An arginine projected from a helix at this site, offering a binder both a positive charge and a long flank to lie against. It belonged to the target, an AMP-binding enzyme C-terminal domain-containing protein from a Peptococcaceae bacterium, and the binder was a nanobody. All structures and outcomes here were predicted rather than measured, and real binding may differ.

Target: MMQKKTPERALFNYRELEDYLLTYPSVADVAVLPDLAVGEEVIAYVVPVPGVFDPERLKAFFMKKLKSRNITGFIEYRDSLPRSNTGKLYIRRLLKAVVEEK

Starting nanobody: QVQLVESGGGLVQAGGSLRLSCAVSGRTSNIIDAGWFRQAPGKEREFVATIDWSGTDTLYADSVKGRFTISRDTAKNMVFLQMNSLKIEDTALYYCAVLDGYDDDETGGKYYQWYWGQGTQVTVSS

In silico complex, binder last:
Amino acid sequence: MMQKKTPERALFNYRELEDYLLTYPSVADVAVLPDLAVGEEVIAYVVPVPGVFDPERLKAFFMKKLKSRNITGFIEYRDSLPRSNTGKLYIRRLLKAVVEEK
Amino acid sequence: QVQLVESGGGLVQAGGSLRLSCAVSGRTSNIIDAGWFRQAPGKEREFVATIDWSGTDTLYADSVKGRFTISRDTAKNMVFLQMNSLKIEDTALYYCAVLDGYDDDETGGKYYQWYWGQGTQVTVSS
């Protein structure tokens, strides 16, 4: 917690937000990371279950959790997340895909 | 816990070159990515370039492709940005950043953070 150039915040467990979002019926997969452009805000990359889902309700569900933790964030929807055969997220591949789609 | 210090900025004429350096110090868990970002007056901070810390994969913003080259020296814990063919539009405060963190395989926890430097000013004149 001794960073002089950034706000003093304890490392946040992004798995907690991922687990929370995975309880929502229309979420098939999710990865939560610190937002590349903003630094300390979080971004959730969500893969919805095929079929009907309500992005405004999911956003409200997520925002409720973020508010309880006093952090900011947003959701981006994706068709898939780059994972290994064991399910581990390929963070570099996700970041590259996000940048290349801009 | 992690500190980044940029250097190498300055005033340069359009068409010229600069090399930015970033020294990474302090206690890291596992650096995943290192990068350069920039912010011009009145604009939001924007991505410039990143490099995979353990490998050689690089990624550049379209506006700098072919002109800028990111590199790193893991032995010295340094990140570099070679900027060639500079344009007036490249004028900005340039920040070094690293994404550091780890997965806790026992609990499933995921702990990541971007660490940022204070920035070094690059000013390109006509």

Numbering ran sequentially along each chain, without an antibody scheme. The arginine, target R92, initially met binder D33 in CDR1 and T50, D52 and D57 in CDR2. CDR3 lay across target L11 to R15, P34 and I91. Every mutation was in the binder, and each mutant was compared with the template, the best design so far.

## Mutant 1: I51R and L99S

I51R with L99S ranked lower, and the model could not place the mutant reliably. Binder I51 had only grazed target R92, and binder L99 target P34, I91 and L95. Replacing two hydrophobic side chains with polar ones may have disturbed the nanobody's own packing.

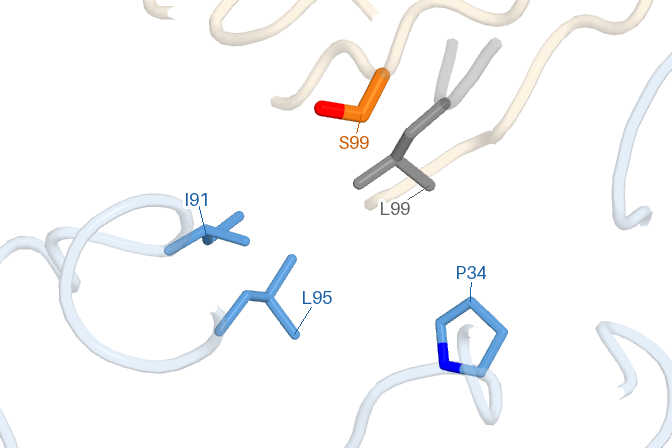
L99S near target P34, I91 and L95, with the old side chain gray, the new one orange and target residues blue. In every panel, a dashed line is a polar contact in that particular model; the text goes by what most predictions agree on, which may be fewer bonds.

## Mutant 2: Y115S

Y115S ranked higher and became the template. The CDR3 tyrosine had brushed target L11, whereas serine made no lasting contact. Binder Y102 newly lay against target K5, but these small changes did not clearly explain the gain.

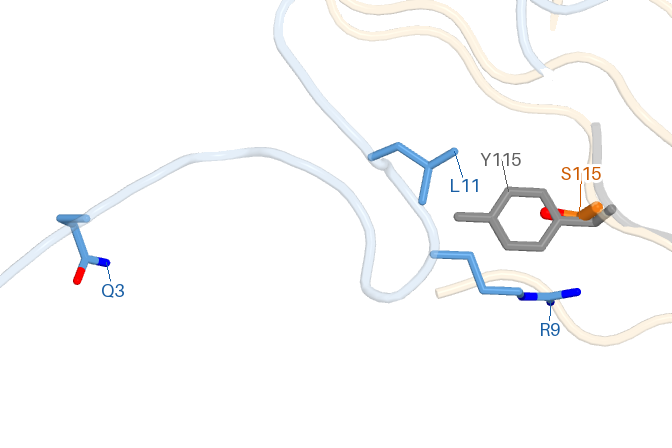
Y115S with target Q3, R9 and L11.

## Mutant 3: G108Y and Q113L

The CDR3 pair G108Y and Q113L ranked lower. The backbone hydrogen bond from binder position 108 moved from target R15 to N13, and L113 skimmed target A10 instead of R9 and P34. The pose shifted and binder Y102 left target K5. Neither hydrophobic side chain seemed to find a useful surface.

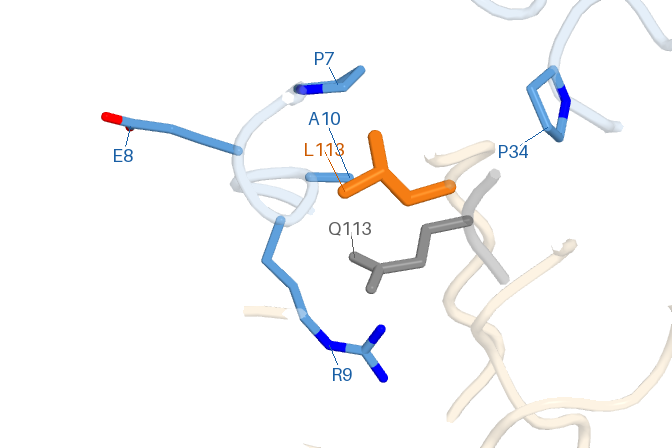
Q113L with target R9, A10 and P34.

## Mutant 4: D33N

D33N ranked about level with the template and was not kept. A salt bridge to target R92 became a hydrogen bond, and binder Y102 lost target K5. The negative charge therefore seemed dispensable.

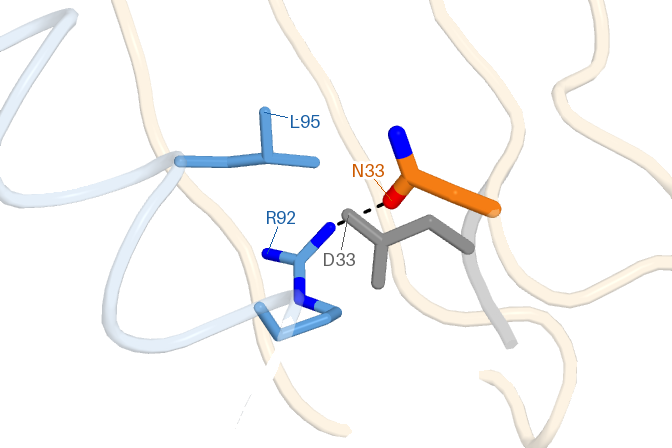
D33N beside target R92 and L95.

## Mutant 5: D33N, K110R and Y112F

Together, D33N, K110R and Y112F ranked higher, giving a new template. The pose shifted: binder N33 rested on target L36, and the backbone of binder I31 hydrogen-bonded to target R92, which lost contacts with binder T50 and D52.

In CDR3, R110 kept lysine's backbone bonds to target N13 and Y14 and its salt bridge to E18, while also reaching L89 and I91. Binder F112 added target Y14 to its contacts with L33, P34 and I91, a largely nonpolar pocket suited to a phenyl ring. Since D33N alone had been neutral, the CDR3 changes probably contributed, though neither was isolated.

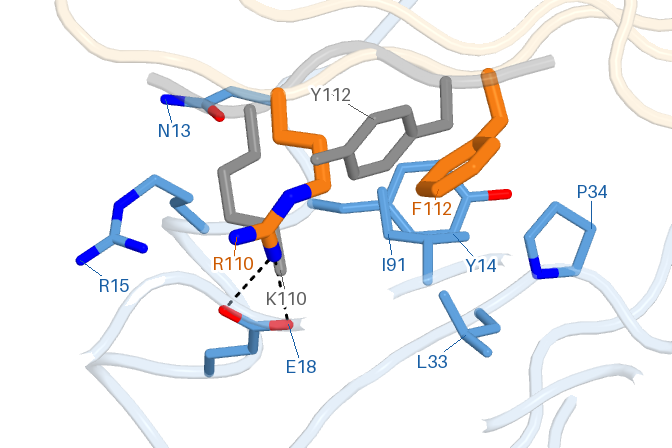
K110R and Y112F among target N13, Y14, R15, E18, L33, P34 and I91.

## Mutant 6: I31P, N33K and F112W

I31P, N33K and F112W ranked far lower, with no dependable pose. Proline could have distorted the CDR1 backbone that bonded to target R92, and lysine brought positive charge near that arginine. Tryptophan may have overfilled the pocket between target Y14 and I91.

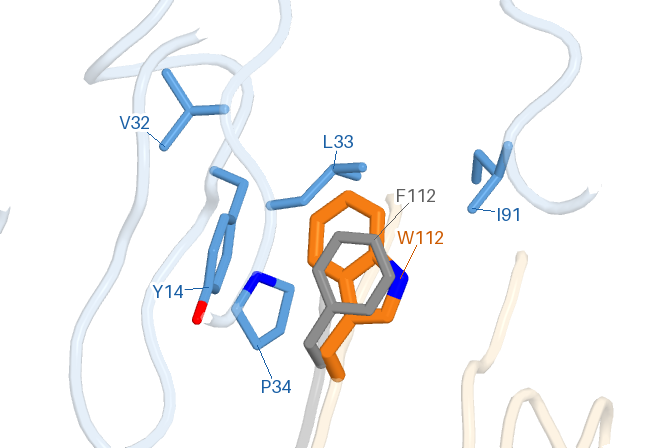
F112W laid onto the template's pose, with target Y14, L33, P34 and I91.

## Mutant 7: N33G and R110P

Combining N33G with R110P gave a far lower rank and an uncertain placement. Glycine removed the side chain that had met target L36. Proline, lacking both a charge and a backbone NH, could not reproduce the salt bridge to target E18 and probably disrupted the backbone pairing with Y14.

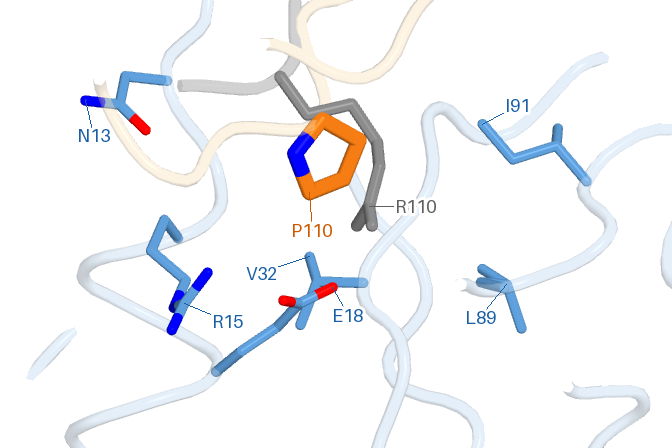
R110P near target N13, R15, E18, L89 and I91.

## Mutant 8: T50N and D57Y

The CDR2 mutations T50N and D57Y ranked higher and were carried forward. Binder T50 had hardly reached target L36, but asparagine hydrogen-bonded to its backbone. Binder D57 had formed a salt bridge with target K96 while sitting near the like-charged E100. Tyrosine instead lay along target L95, K96 and V99, plausibly a better match for this partly hydrophobic helix face. Binder S54 also gained a hydrogen bond to target R92.

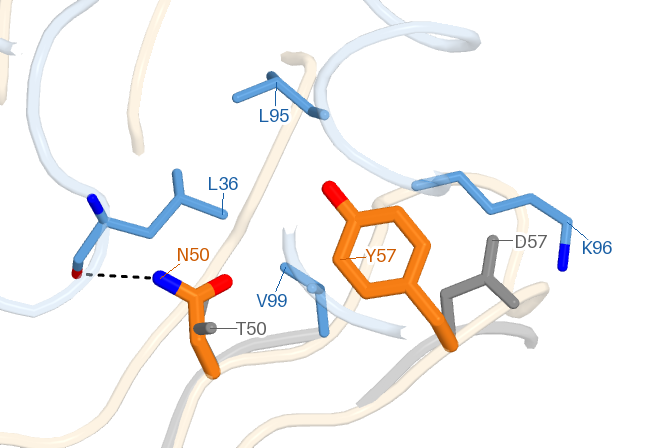
D57Y and T50N with target L36, L95, K96 and V99.

## Mutant 9: Y111L and F112H

With Y111L and F112H in CDR3, the design ranked far lower. Leucine touched target L11 and N13 instead of F12 and N13. Histidine kept only target Y14, losing L33, P34 and I91, which suggested that a smaller, polar ring filled the pocket poorly. The hydrogen bonds from binder N50 and S54 also disappeared.

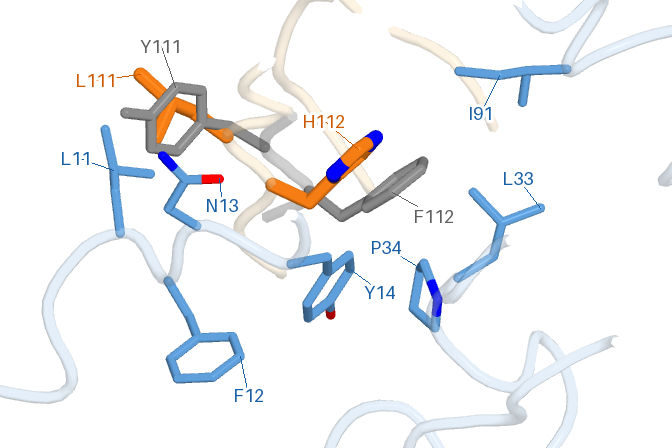
F112H and Y111L with target L11, F12, N13, Y14, L33, P34 and I91.

## Mutant 10: I32Q and F112E

I32Q plus F112E ranked far lower, and the model settled on no trustworthy complex. Binder I32 had leaned on target R92, and binder F112 had occupied the nonpolar pocket. Burying a carboxylate there would probably be costly, although the glutamine may have contributed too.

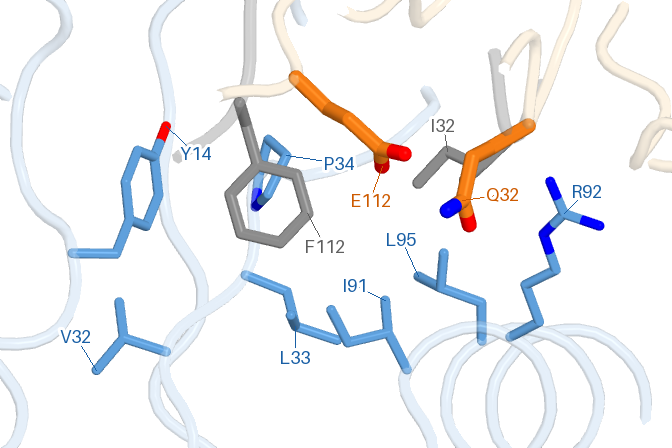
F112E and I32Q laid onto the template's pose, with target Y14, P34, I91 and R92.

## Mutant 11: Y57L and R110F

A far lower rank followed Y57L and R110F. Leucine retained target K96 but lost L95 and V99. Phenylalanine preserved the backbone bonds to target N13 and Y14 and touched I91, but gave up R15, L89 and the E18 salt bridge. Binder I32, N50 and S54 lost contacts as well. Both substitutes apparently covered too little of the target.

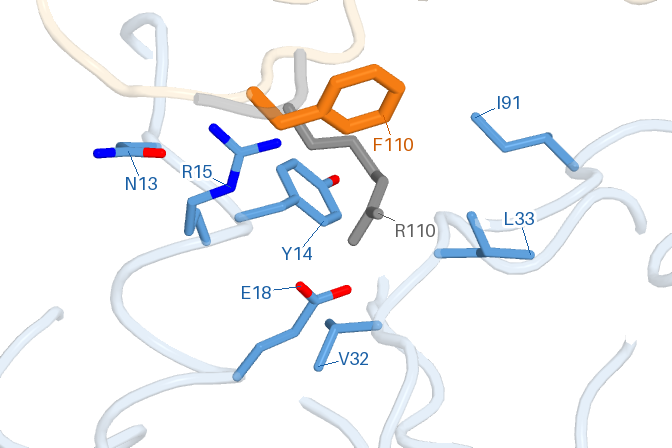
R110F with target N13, Y14, R15, E18 and I91.

## Mutant 12: Y102I and G108R

Y102I and G108R ranked higher, and this mutant became the template. In CDR3, I102 gave up tyrosine's faint touch on target L11. Where glycine had grazed target R15, R108 made a salt bridge to D19 and a backbone hydrogen bond to N13. Binder D103 gained salt bridges to target R15 and K88 and contact with I91. These pairings may have outweighed the repulsion between binder R108 and target R15.

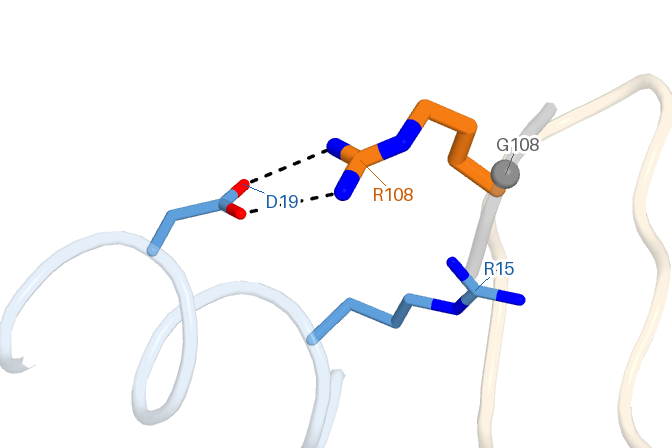
G108R beside target R15 and D19.

## Mutant 13: R108I and R110W

R108I and R110W ranked far lower, leaving the binder's position unresolved. The arginines had paired with target D19 and E18, respectively. Hydrophobic replacements could form neither salt bridge, a likely problem on so charged a helix.

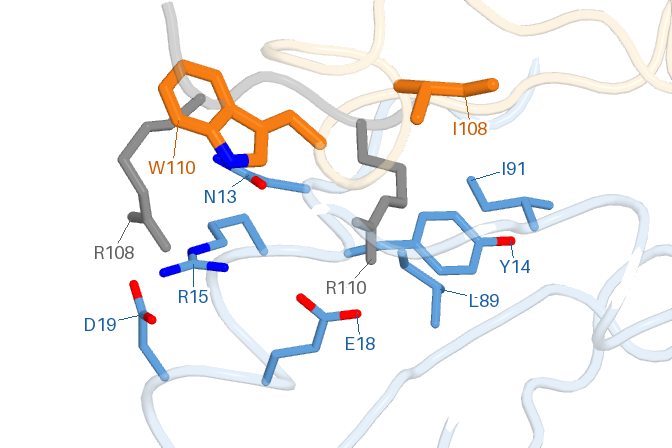
R110W and R108I near target Y14, R15, E18 and D19.

## Mutant 14: I32M, S54F and Y57D

The combination of I32M, S54F and Y57D ranked lower. Methionine kept target R92 and added I91, but phenylalanine lost serine's hydrogen bond to R92. Aspartate kept only target K96, abandoning L36, L95 and V99, and again approached the negative E100. This fitted a preference for tyrosine at binder position 57 without proving it.

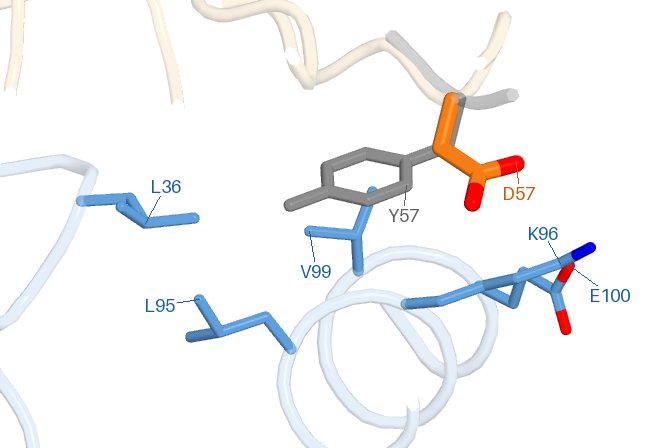
Y57D with target L36, L95, K96, V99 and E100.

## Mutant 15: R110I, F112Y and Q113E

R110I, F112Y and Q113E together ranked far lower. Binder Y112 kept all of phenylalanine's partners, and position 113 had no steady partner before or after. Binder I110 retained the backbone bonds but lost the salt bridge to target E18 and side-chain packing with Y14 and L89, making it the likeliest cause. Nearby, binder D105 lost its salt bridge to target R15.

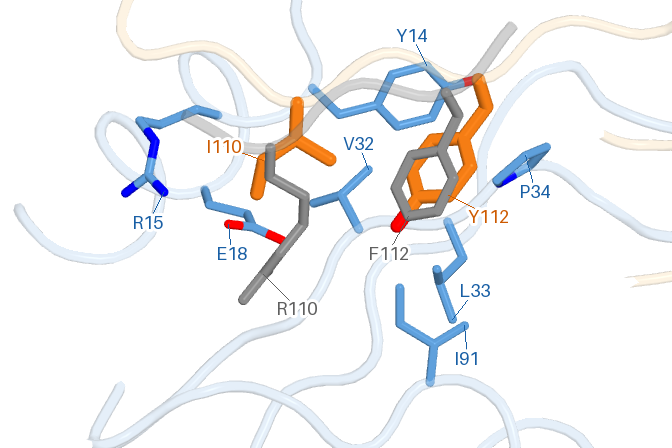
R110I and F112Y with target Y14, R15, E18, L33, P34 and I91.

## Mutant 16: W114Q

On its own, W114Q ranked far lower. The CDR3 tryptophan had rested against target L36, while glutamine held no steady contact. CDR2 loosened too, with binder S54 losing target R92, Y57 losing L95 and L59 losing V99. The large ring may have supported the whole binding orientation.

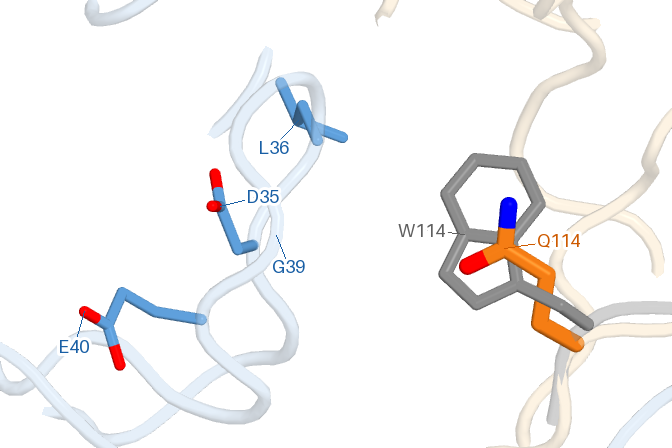
W114Q with target D35, L36, G39 and E40.

## What the predictions favored

Mutant 12 was the best design, ranking far higher than the start, with a confidently predicted interface. It carried D33N, T50N, D57Y, Y102I, G108R, K110R, Y112F and Y115S.

Final nanobody: QVQLVESGGGLVQAGGSLRLSCAVSGRTSNIINAGWFRQAPGKEREFVANIDWSGTYTLYADSVKGRFTISRDTAKNMVFLQMNSLKIEDTALYYCAVLDGIDDDETRGRYFQWSWGQGTQVTVSS

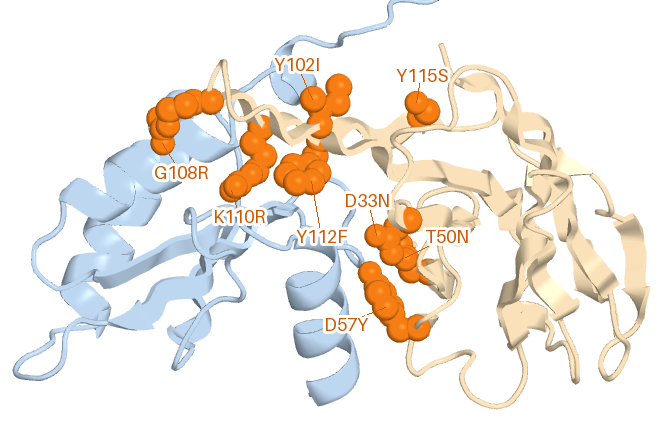
The final complex, with the target pale blue, the binder pale orange and side chains that differed from the start as orange spheres.

The predictions favored CDR3 backbone pairing with target N13 and Y14, flanked by complementary charges: binder R108 and R110 for target D19 and E18, and binder D103 and D105 for target R15 and K88. They also favored aromatic side chains: binder F112 in the pocket of target Y14, L33, P34 and I91, W114 against target L36, Y111 over target L11 to N13, and Y57 along target L95, K96 and V99. Target R92 was held by binder I31, I32, D52 and S54, with no acid needed at position 33.

The clearest change to avoid was replacing binder W114 with glutamine, which was tested alone. Combined mutations also argued against uncharged residues at binder position 110, polar or oversized ones at 112, prolines at backbone contacts, and smaller replacements for Y57.